The target, a bacterial MerR family transcriptional regulator: MTMPAKDEPFYQISQVSKLLGITSDRLRTYEEEGLIKPYRARHSKDGKRLFSQEEIEWLEIIRELIKLGVTIPVIRVFLSCKLKSGKAFLRAKDGDILKLIEKLYLHPVYRKLIS

The starting design, a 70-residue minibinder: MPPSSSKYKKIKKYVSQLVNIANQFVEQELNDDDDDDDDDDDDDDIVELALLLLEILIHLLKAVKAILNQ

A model of the two together, with the target as the first chain:
């Protein structure tokens, strides 16, 4: 296999930093905040970080959510829920943003929040 | 024909409202110290709401990007 699987740890932090335009220091901060959990390579005494393609895609989402003003605690909750669901993240069934908005407006927790 | 500024403004306003709601949702869940009670077991409704908010935000991000890139 010449290409890593989407969930296979492969990319080093410097490669991810160049791909996403997120500094390595900021990526380390995201790990400390619990937004990502990269694999630690066995041969590194300091546990060199390896990232999968799925984690790179999640990091792109994190970058955009932060630009919108979503706070770090919210992103942490989103990650926790994503992991709990067990689904590969969001190939959101396109098509039906209106159905999603309708589900939101009818959601019992949401209705408590806006009441 | 450029996108209507009214449509773009409505989408941006809705995104801002959803971000505020997401931040309030998490702030309520984290700041209620007294609320770490018996219903601390994963409420499927809470997880469902969080994923729904995230999914909608991602769809709206794609829509805003498409409008700006035309």
């Amino acid at each position: 296999m010449t290409m890593p699987a989407k969930d296979e740890p492969f990319y080093q932090i410097s490669q991810v930093s160049k791909l996403l335009g997120i500094t390595s220091d900021r990526l380390r901060t995201y790990e400390e905040e619990g937004l990502i959990k990269p694999y630690r390579a066995r041969h590194s005494k300091d546990g060199k970080r390896l990232f999968s393609q799925e984690e790179i895609e999640w990091l792109e989402i994190i970058r955009e959510l932060i630009k919108l003003g979503v706070t770090i605690p919210v992103i942490r909750v989103f990650l926790s829920c994503k992991l709990k669901s067990g689904k590969a993240f969001l190939r959101a069934k396109d098509g039906d943003i209106l159905k999603l908005i309708e589900k939101l407006y009818l959601h019992p927790v949401y209705r408590k929040l806006i009441s | 024909m450029p996108p209507s500024s009214s449509k773009y403004k409505k989408i941006k306003k809705y995104v801002s409202q959803l971000v505020n709601i997401a931040n309030q949702f998490v702030e309520q869940e984290l700041n209620d110290d007294d609320d770490d009670d018996d219903d601390d077991d994963d409420d499927d409704d809470i997880v469902e709401l969080a994923l729904l908010l995230l999914e909608i935000l991602i769809h709206l991000l794609k829509a805003v990007k498409a409008i700006l890139n035309q």

The site was a mostly helical surface running from the target's Ile61 to Ile114. It offered hydrophobic side chains such as Leu65, Val74, Phe78, Phe89 and Leu104, along with charged ones such as Glu64 and Lys112. Both binder helices lay against it. All structures and binding effects here came from computer models, and none was measured. Each variant was built on the template, meaning the best design so far.

The first variant, p.Ala50Asp + p.Leu57Arg, altered the binder's second helix, where Ala50 touched the target's Phe78 and Cys81, and Leu57 its Leu65 and Phe78. With these edits introduced, the predicted verdict was impairment. No reliable pose emerged, but burying charges beside Phe78 was probably costly.

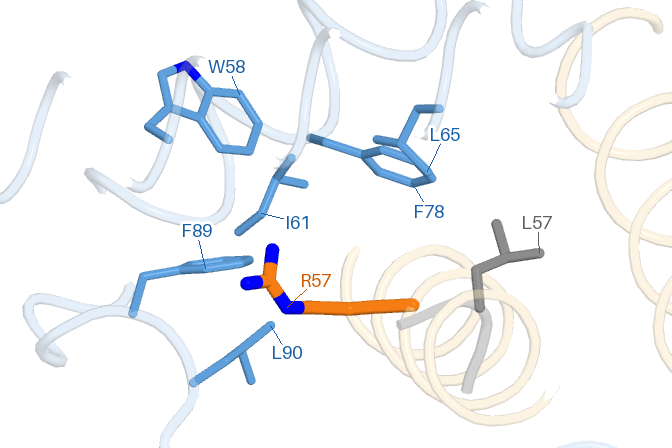
The p.Leu57Arg edit, with the old side chain gray, the new one orange, and target residues including Leu65 and Phe78 blue. Here and below, any dashes link polar atoms that lie close in one sampled model; the text counts only contacts that most of the models share.

In p.Val19Ile + p.Val47Ser + p.Leu52Ala, the old residues met the target at Leu68 through Val70, at Cys81, and at Leu100 and Lys103, respectively. Engineered into the template, the edits loosened predicted binding. The new contacts were uncertain, though the two smaller side chains may have covered less hydrophobic surface.

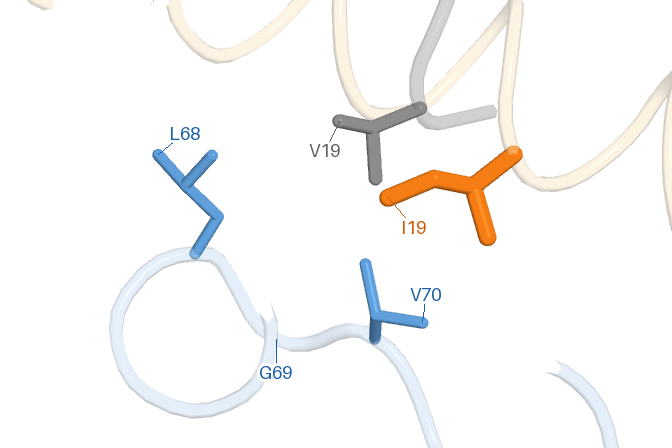
The p.Val19Ile edit beside target Leu68, Gly69 and Val70.

The binder was next changed by p.Leu53Met + p.Leu54Met + p.Leu57Lys, replacing leucines that all leaned on the target's Phe78. What followed was a large predicted impairment. The model could not place this variant firmly; flexible chains and a charge plausibly suited the greasy patch poorly.

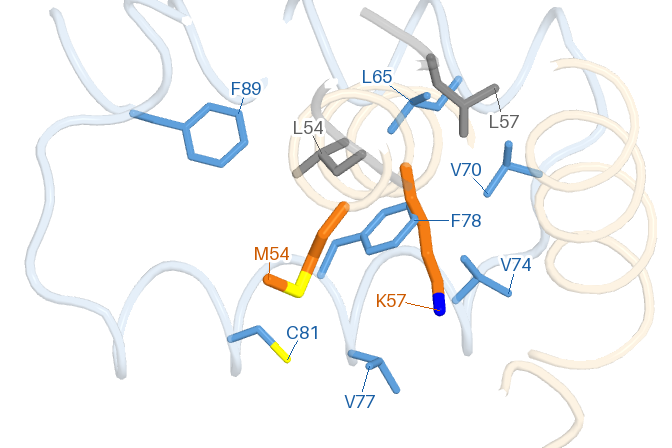
The p.Leu54Met + p.Leu57Lys edits near target Leu65, Phe78 and Phe89.

The variant p.Ile21Met + p.Leu51His + p.Leu54Gln replaced residues resting on the target's Tyr110, on Cys81, and on Phe78 and Phe89, respectively. Here the edits lowered predicted binding and left the pose unresolved. A polar glutamine facing aromatic rings was one possible cause.

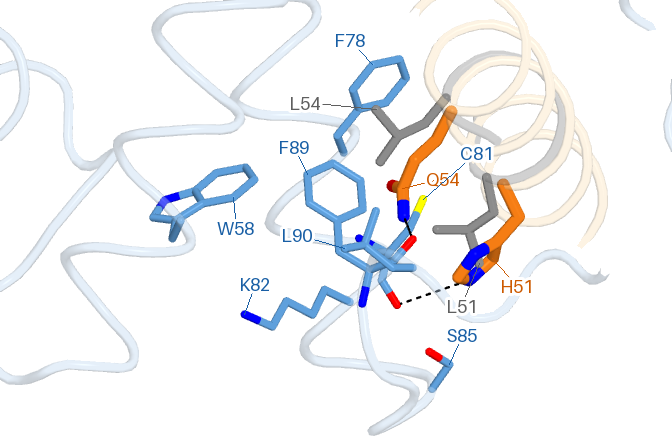
The p.Leu51His + p.Leu54Gln edits near target Phe78, Cys81 and Phe89.

On the first helix came p.Asn23Lys + p.Val26Met + p.Gln28Tyr. Asn23 had hydrogen-bonded to the target's Gly69 and Thr71, Val26 had nestled against Pro73, Val74 and Val77, and Gln28 had grazed Leu113. The computed verdict was impairment. Without a dependable pose, lost hydrogen bonds and crowding were only guesses.

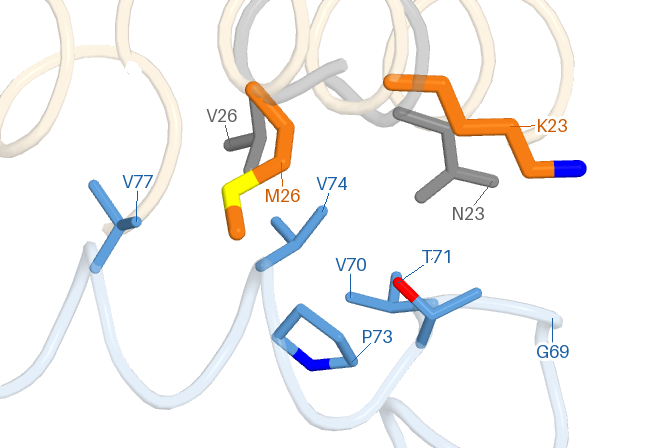
The p.Asn23Lys + p.Val26Met edits near target Thr71, Pro73 and Val74.

Before p.Val19Leu + p.Asp45Thr + p.Glu55Val, Val19 sat against the target's Leu68 through Val70, Asp45 made a backbone hydrogen bond to His107, and Glu55 touched Leu90, Ala92 and Leu100. Built into the template, the edits greatly loosened predicted binding. No trustworthy contacts were available to explain why.

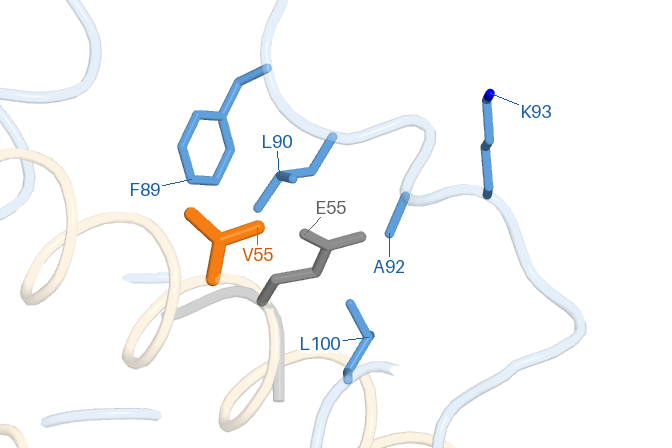
The p.Glu55Val edit near target Leu90, Ala92 and Leu100.

The binder was then changed by p.Leu49Phe + p.Leu52Ile + p.Lys62Arg. Leu49 had touched the target's His107, Val109 and Tyr110, and Leu52 its Leu100 and Lys103, while Lys62 had no lasting partner. Predicted enhancement followed, and this became the template. Phe49 kept its neighbors and added the target's Leu104, Ile52 met Lys103 and Leu104, and Arg62 brushed Leu90 and Ala92. The ring may have filled its hollow better, though no edit was tested alone.

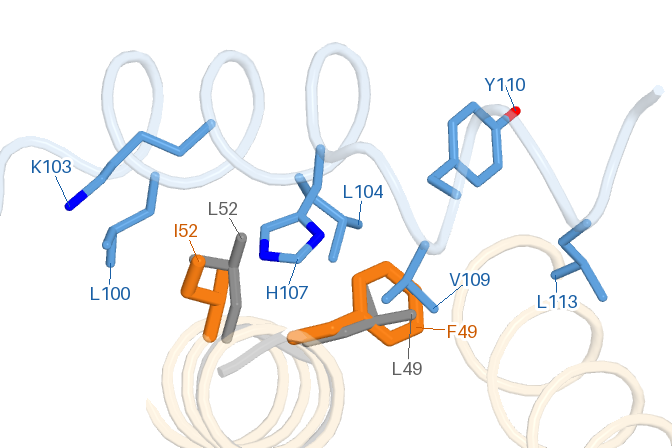
The p.Leu49Phe + p.Leu52Ile edits near target Leu104, His107 and Tyr110.

The variant p.Val19Ala + p.Val47Gln + p.Leu51Glu trimmed the valine beside the target's Leu68 through Val70 and replaced two residues touching Cys81. Here predicted binding held about steady, and the template stayed. Ala19 kept only faint contact, Gln47 reached the target's Lys84, and Glu51 still met Cys81. Positions 47 and 51 apparently had room for polar groups.

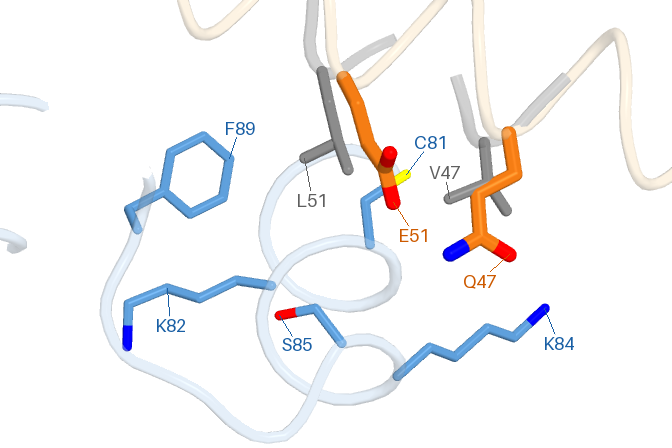
The p.Val47Gln + p.Leu51Glu edits near target Cys81 and Lys84.

Next came p.Leu18Gly + p.Ala50Phe + p.Glu55Gln. Leu18 had skimmed the target's Leu104 and Tyr105, Ala50 had faced Phe78 and Cys81, and Glu55 had touched Leu100. The predicted verdict was severe impairment. Phe50 met the target's Val77 and Phe78, Gln55 added Phe89, and first-helix contacts shifted. The bulky ring may have displaced the binder, or glycine may have weakened its first helix.

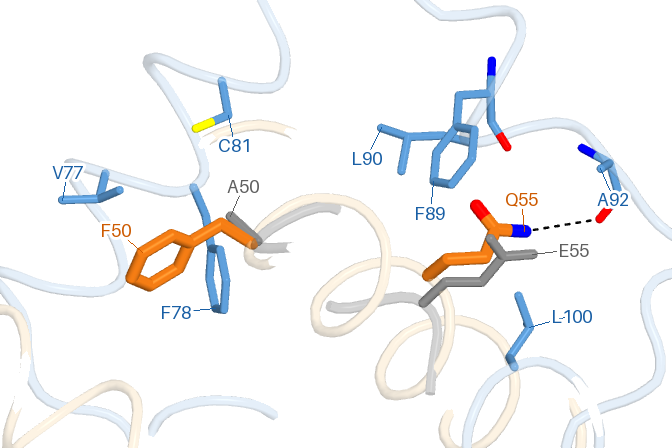
The p.Ala50Phe + p.Glu55Gln edits near target Val77, Phe78 and Leu100.

In p.Tyr14Ala + p.Val19Pro + p.Asp32Lys, the old residues touched the target's Ile101, Leu68 through Val70, and, lightly, Lys112. Engineered into the template, the edits sharply loosened predicted binding. The pose was uncertain, but proline lacks the backbone hydrogen a helix needs and may have disrupted this one.

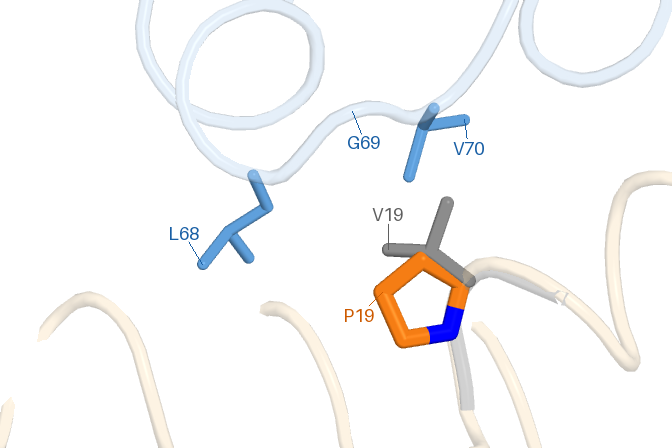
The p.Val19Pro edit beside target Leu68, Gly69 and Val70.

The binder was changed by p.Glu55Gly + p.Leu57Phe, where Glu55 touched the target's Leu100, and Leu57 its Leu65 and Phe78. What followed was predicted enhancement, and both edits were carried forward. Phe57 kept those partners and reached the target's Val70, while Gly55 made little contact. The binder's His59 gained hydrogen bonds to the target backbone at Ala92 and Lys93. The ring probably filled more hydrophobic space, and removing glutamate may have allowed a closer approach.

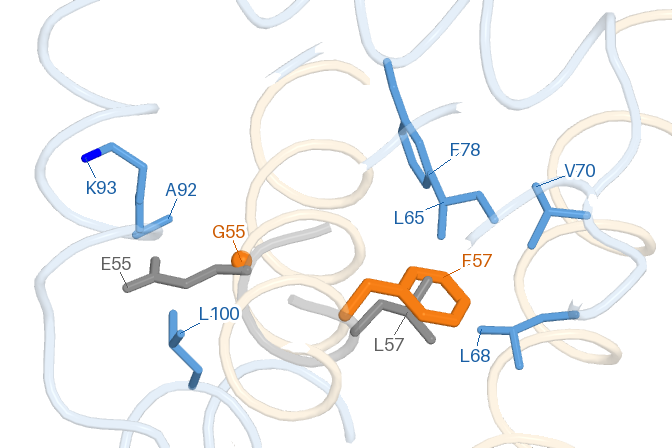
The p.Glu55Gly + p.Leu57Phe edits near target Val70, Phe78 and Leu100.

Before p.Asp41Phe + p.Leu51Glu + p.Leu61Arg, the binder's loop residue Asp41 had no regular partner, Leu51 touched the target's Cys81, Ala88 and Phe89, and Leu61 its Glu64. Here the edits raised predicted binding, giving a new template. Phe41 lay on the target's Pro108, Val109 and Lys112, and Glu51 retained Phe89. Arg61 formed a salt bridge with the target's Glu64 and touched Leu68 and the like-charged Lys67. The added packing and charge pairing plausibly outweighed Asn23's lost hydrogen bonds to the target backbone.

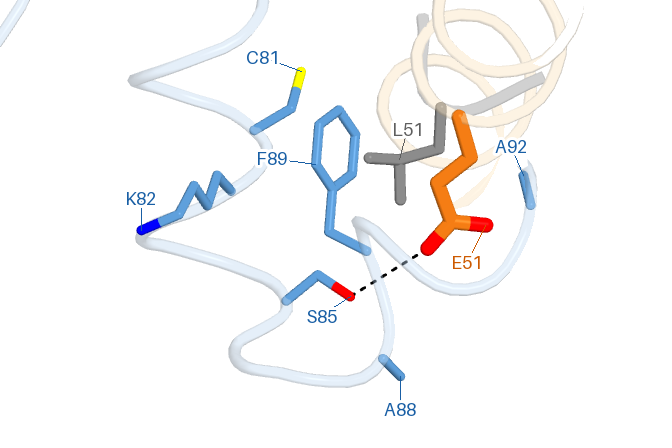
The p.Leu51Glu edit near target Cys81, Ala88 and Phe89.

The variant p.Ala50Asp + p.Glu51Gln + p.Leu53Phe returned to the center. Ala50 had touched the target's Phe78, Cys81 and Phe89, Glu51 its Phe89, and Leu53 its Phe78. With these edits in, the computed verdict was a large impairment. No pose was convincing; a buried charge or an oversized ring could have been responsible.

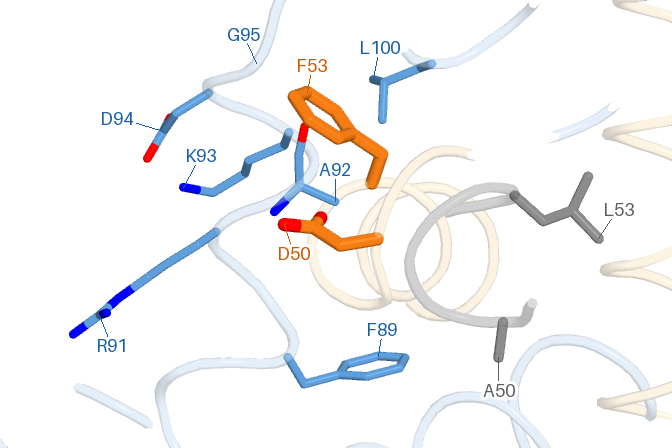
The p.Ala50Asp + p.Leu53Phe edits with target Phe89, Ala92 and Leu100.

In p.Leu53Gln + p.His59Tyr, the leucine had rested on the target's Phe78, while the histidine had touched Ile97 and hydrogen-bonded to the backbone of Lys93 and Gly95. Placed in the template, the pair greatly loosened predicted binding. The geometry was unclear, but glutamine may have spoiled the packing, or tyrosine the hydrogen bonds.

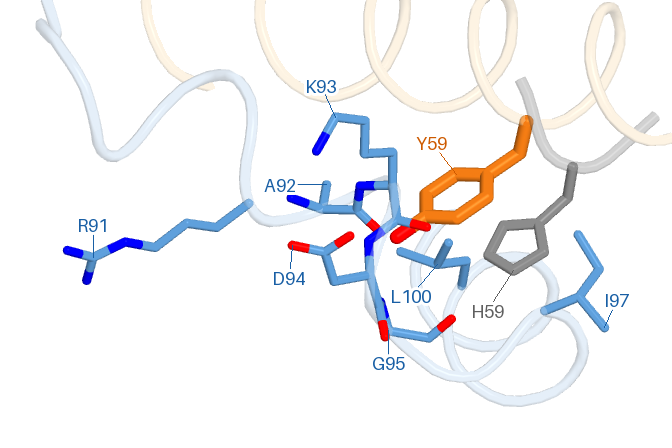
The p.His59Tyr edit near target Lys93, Gly95 and Ile97.

The binder was changed by p.Asp45His + p.Ala50Tyr + p.His59Leu. Asp45 had grazed the target's His107 and Val109, Ala50 had sat among Phe78, Cys81 and Phe89, and His59 had bonded to Lys93 and Gly95. A large predicted impairment followed, with no settled pose. Tyrosine was perhaps too big, and a leucine side chain cannot form hydrogen bonds.

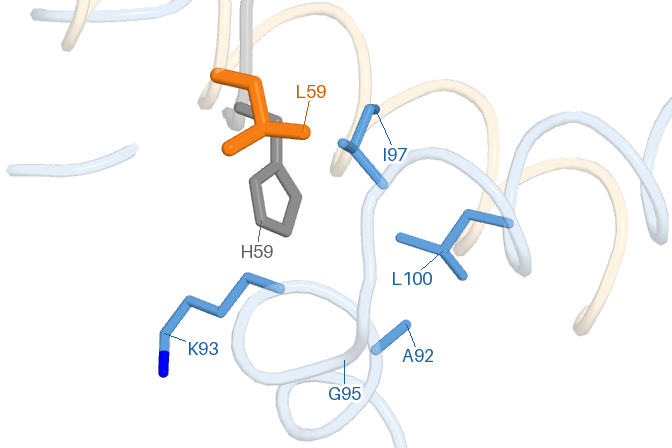
The p.His59Leu edit near target Lys93, Gly95 and Ile97.

The variant p.Gln24Met + p.Ile52Met + p.Arg61Gln replaced residues that respectively brushed the target's Leu113, pressed on Lys103 and Leu104, and paired with Glu64. Here predicted binding fell steeply. The new contacts could not be trusted, but losing the salt bridge may have contributed.

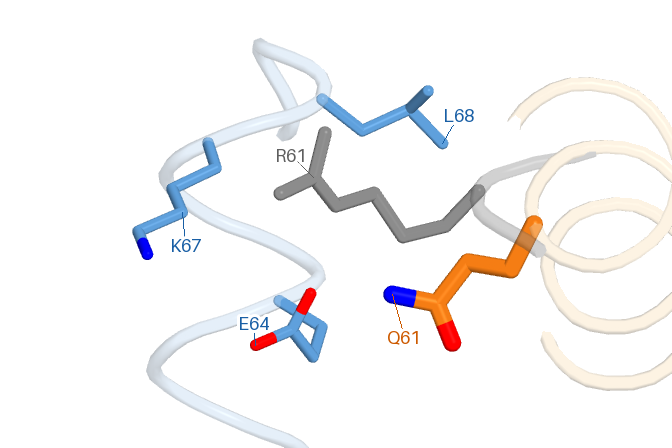
The p.Arg61Gln edit near target Glu64, Lys67 and Leu68.

With p.Lys13Ser + p.Ser16Thr, neither old residue had a persistent target contact. The predicted verdict was essentially no change, and the template stayed. The new residues also stayed clear of the target, which probably explained the result.

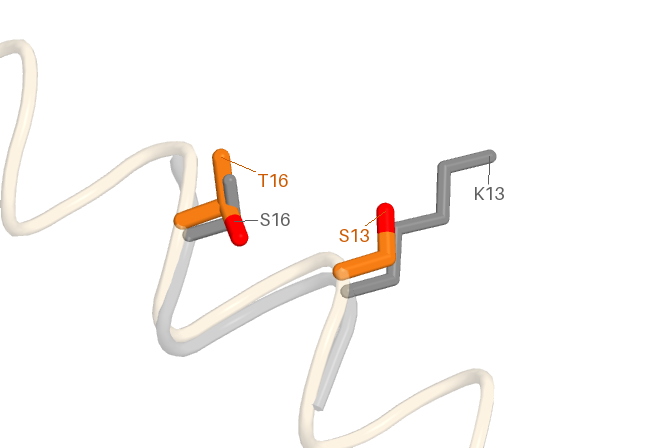
The p.Lys13Ser + p.Ser16Thr edits, with no target residue close enough to draw.

The best design carried p.Asp41Phe + p.Leu49Phe + p.Leu51Glu + p.Leu52Ile + p.Glu55Gly + p.Leu57Phe + p.Leu61Arg + p.Lys62Arg. Its interface was modelled with confidence, and its predicted binding was far better than the starting design's.

Its sequence: MPPSSSKYKKIKKYVSQLVNIANQFVEQELNDDDDDDDDDFDDDDIVEFAEILLGIFIHLRRAVKAILNQ

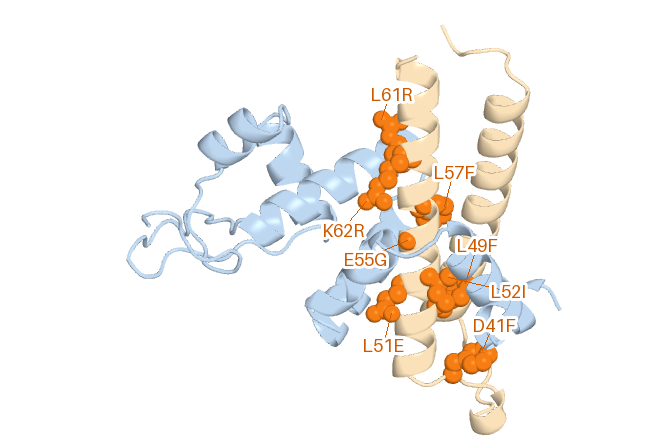
The whole complex, with the target pale blue, the binder pale orange, and side chains that differ from the start as orange spheres.

The predictions favored a hydrophobic center on the target's Phe78, with a small alanine at binder position 50 and leucines at 53 and 54. Around it, they favored phenylalanines at 57 toward the target's Leu65 and Val70, at 49 toward Leu104 and Tyr110, and at 41 toward Pro108 and Val109. The preferred polar anchors were the binder's Asn23 at the target's Thr71, His59 at the backbone of Lys93 and Gly95, and Arg61 opposite Glu64. Binder positions 13, 16, 47 and 51 accepted some polar replacements.

Because the edits came in groups, the individual lessons remained inferences. Still, the predictions argued against charged or polar side chains at binder positions 53, 54 and 57, charge or bulk at 50, replacing His59, and putting glycine or proline in the middle of the first helix.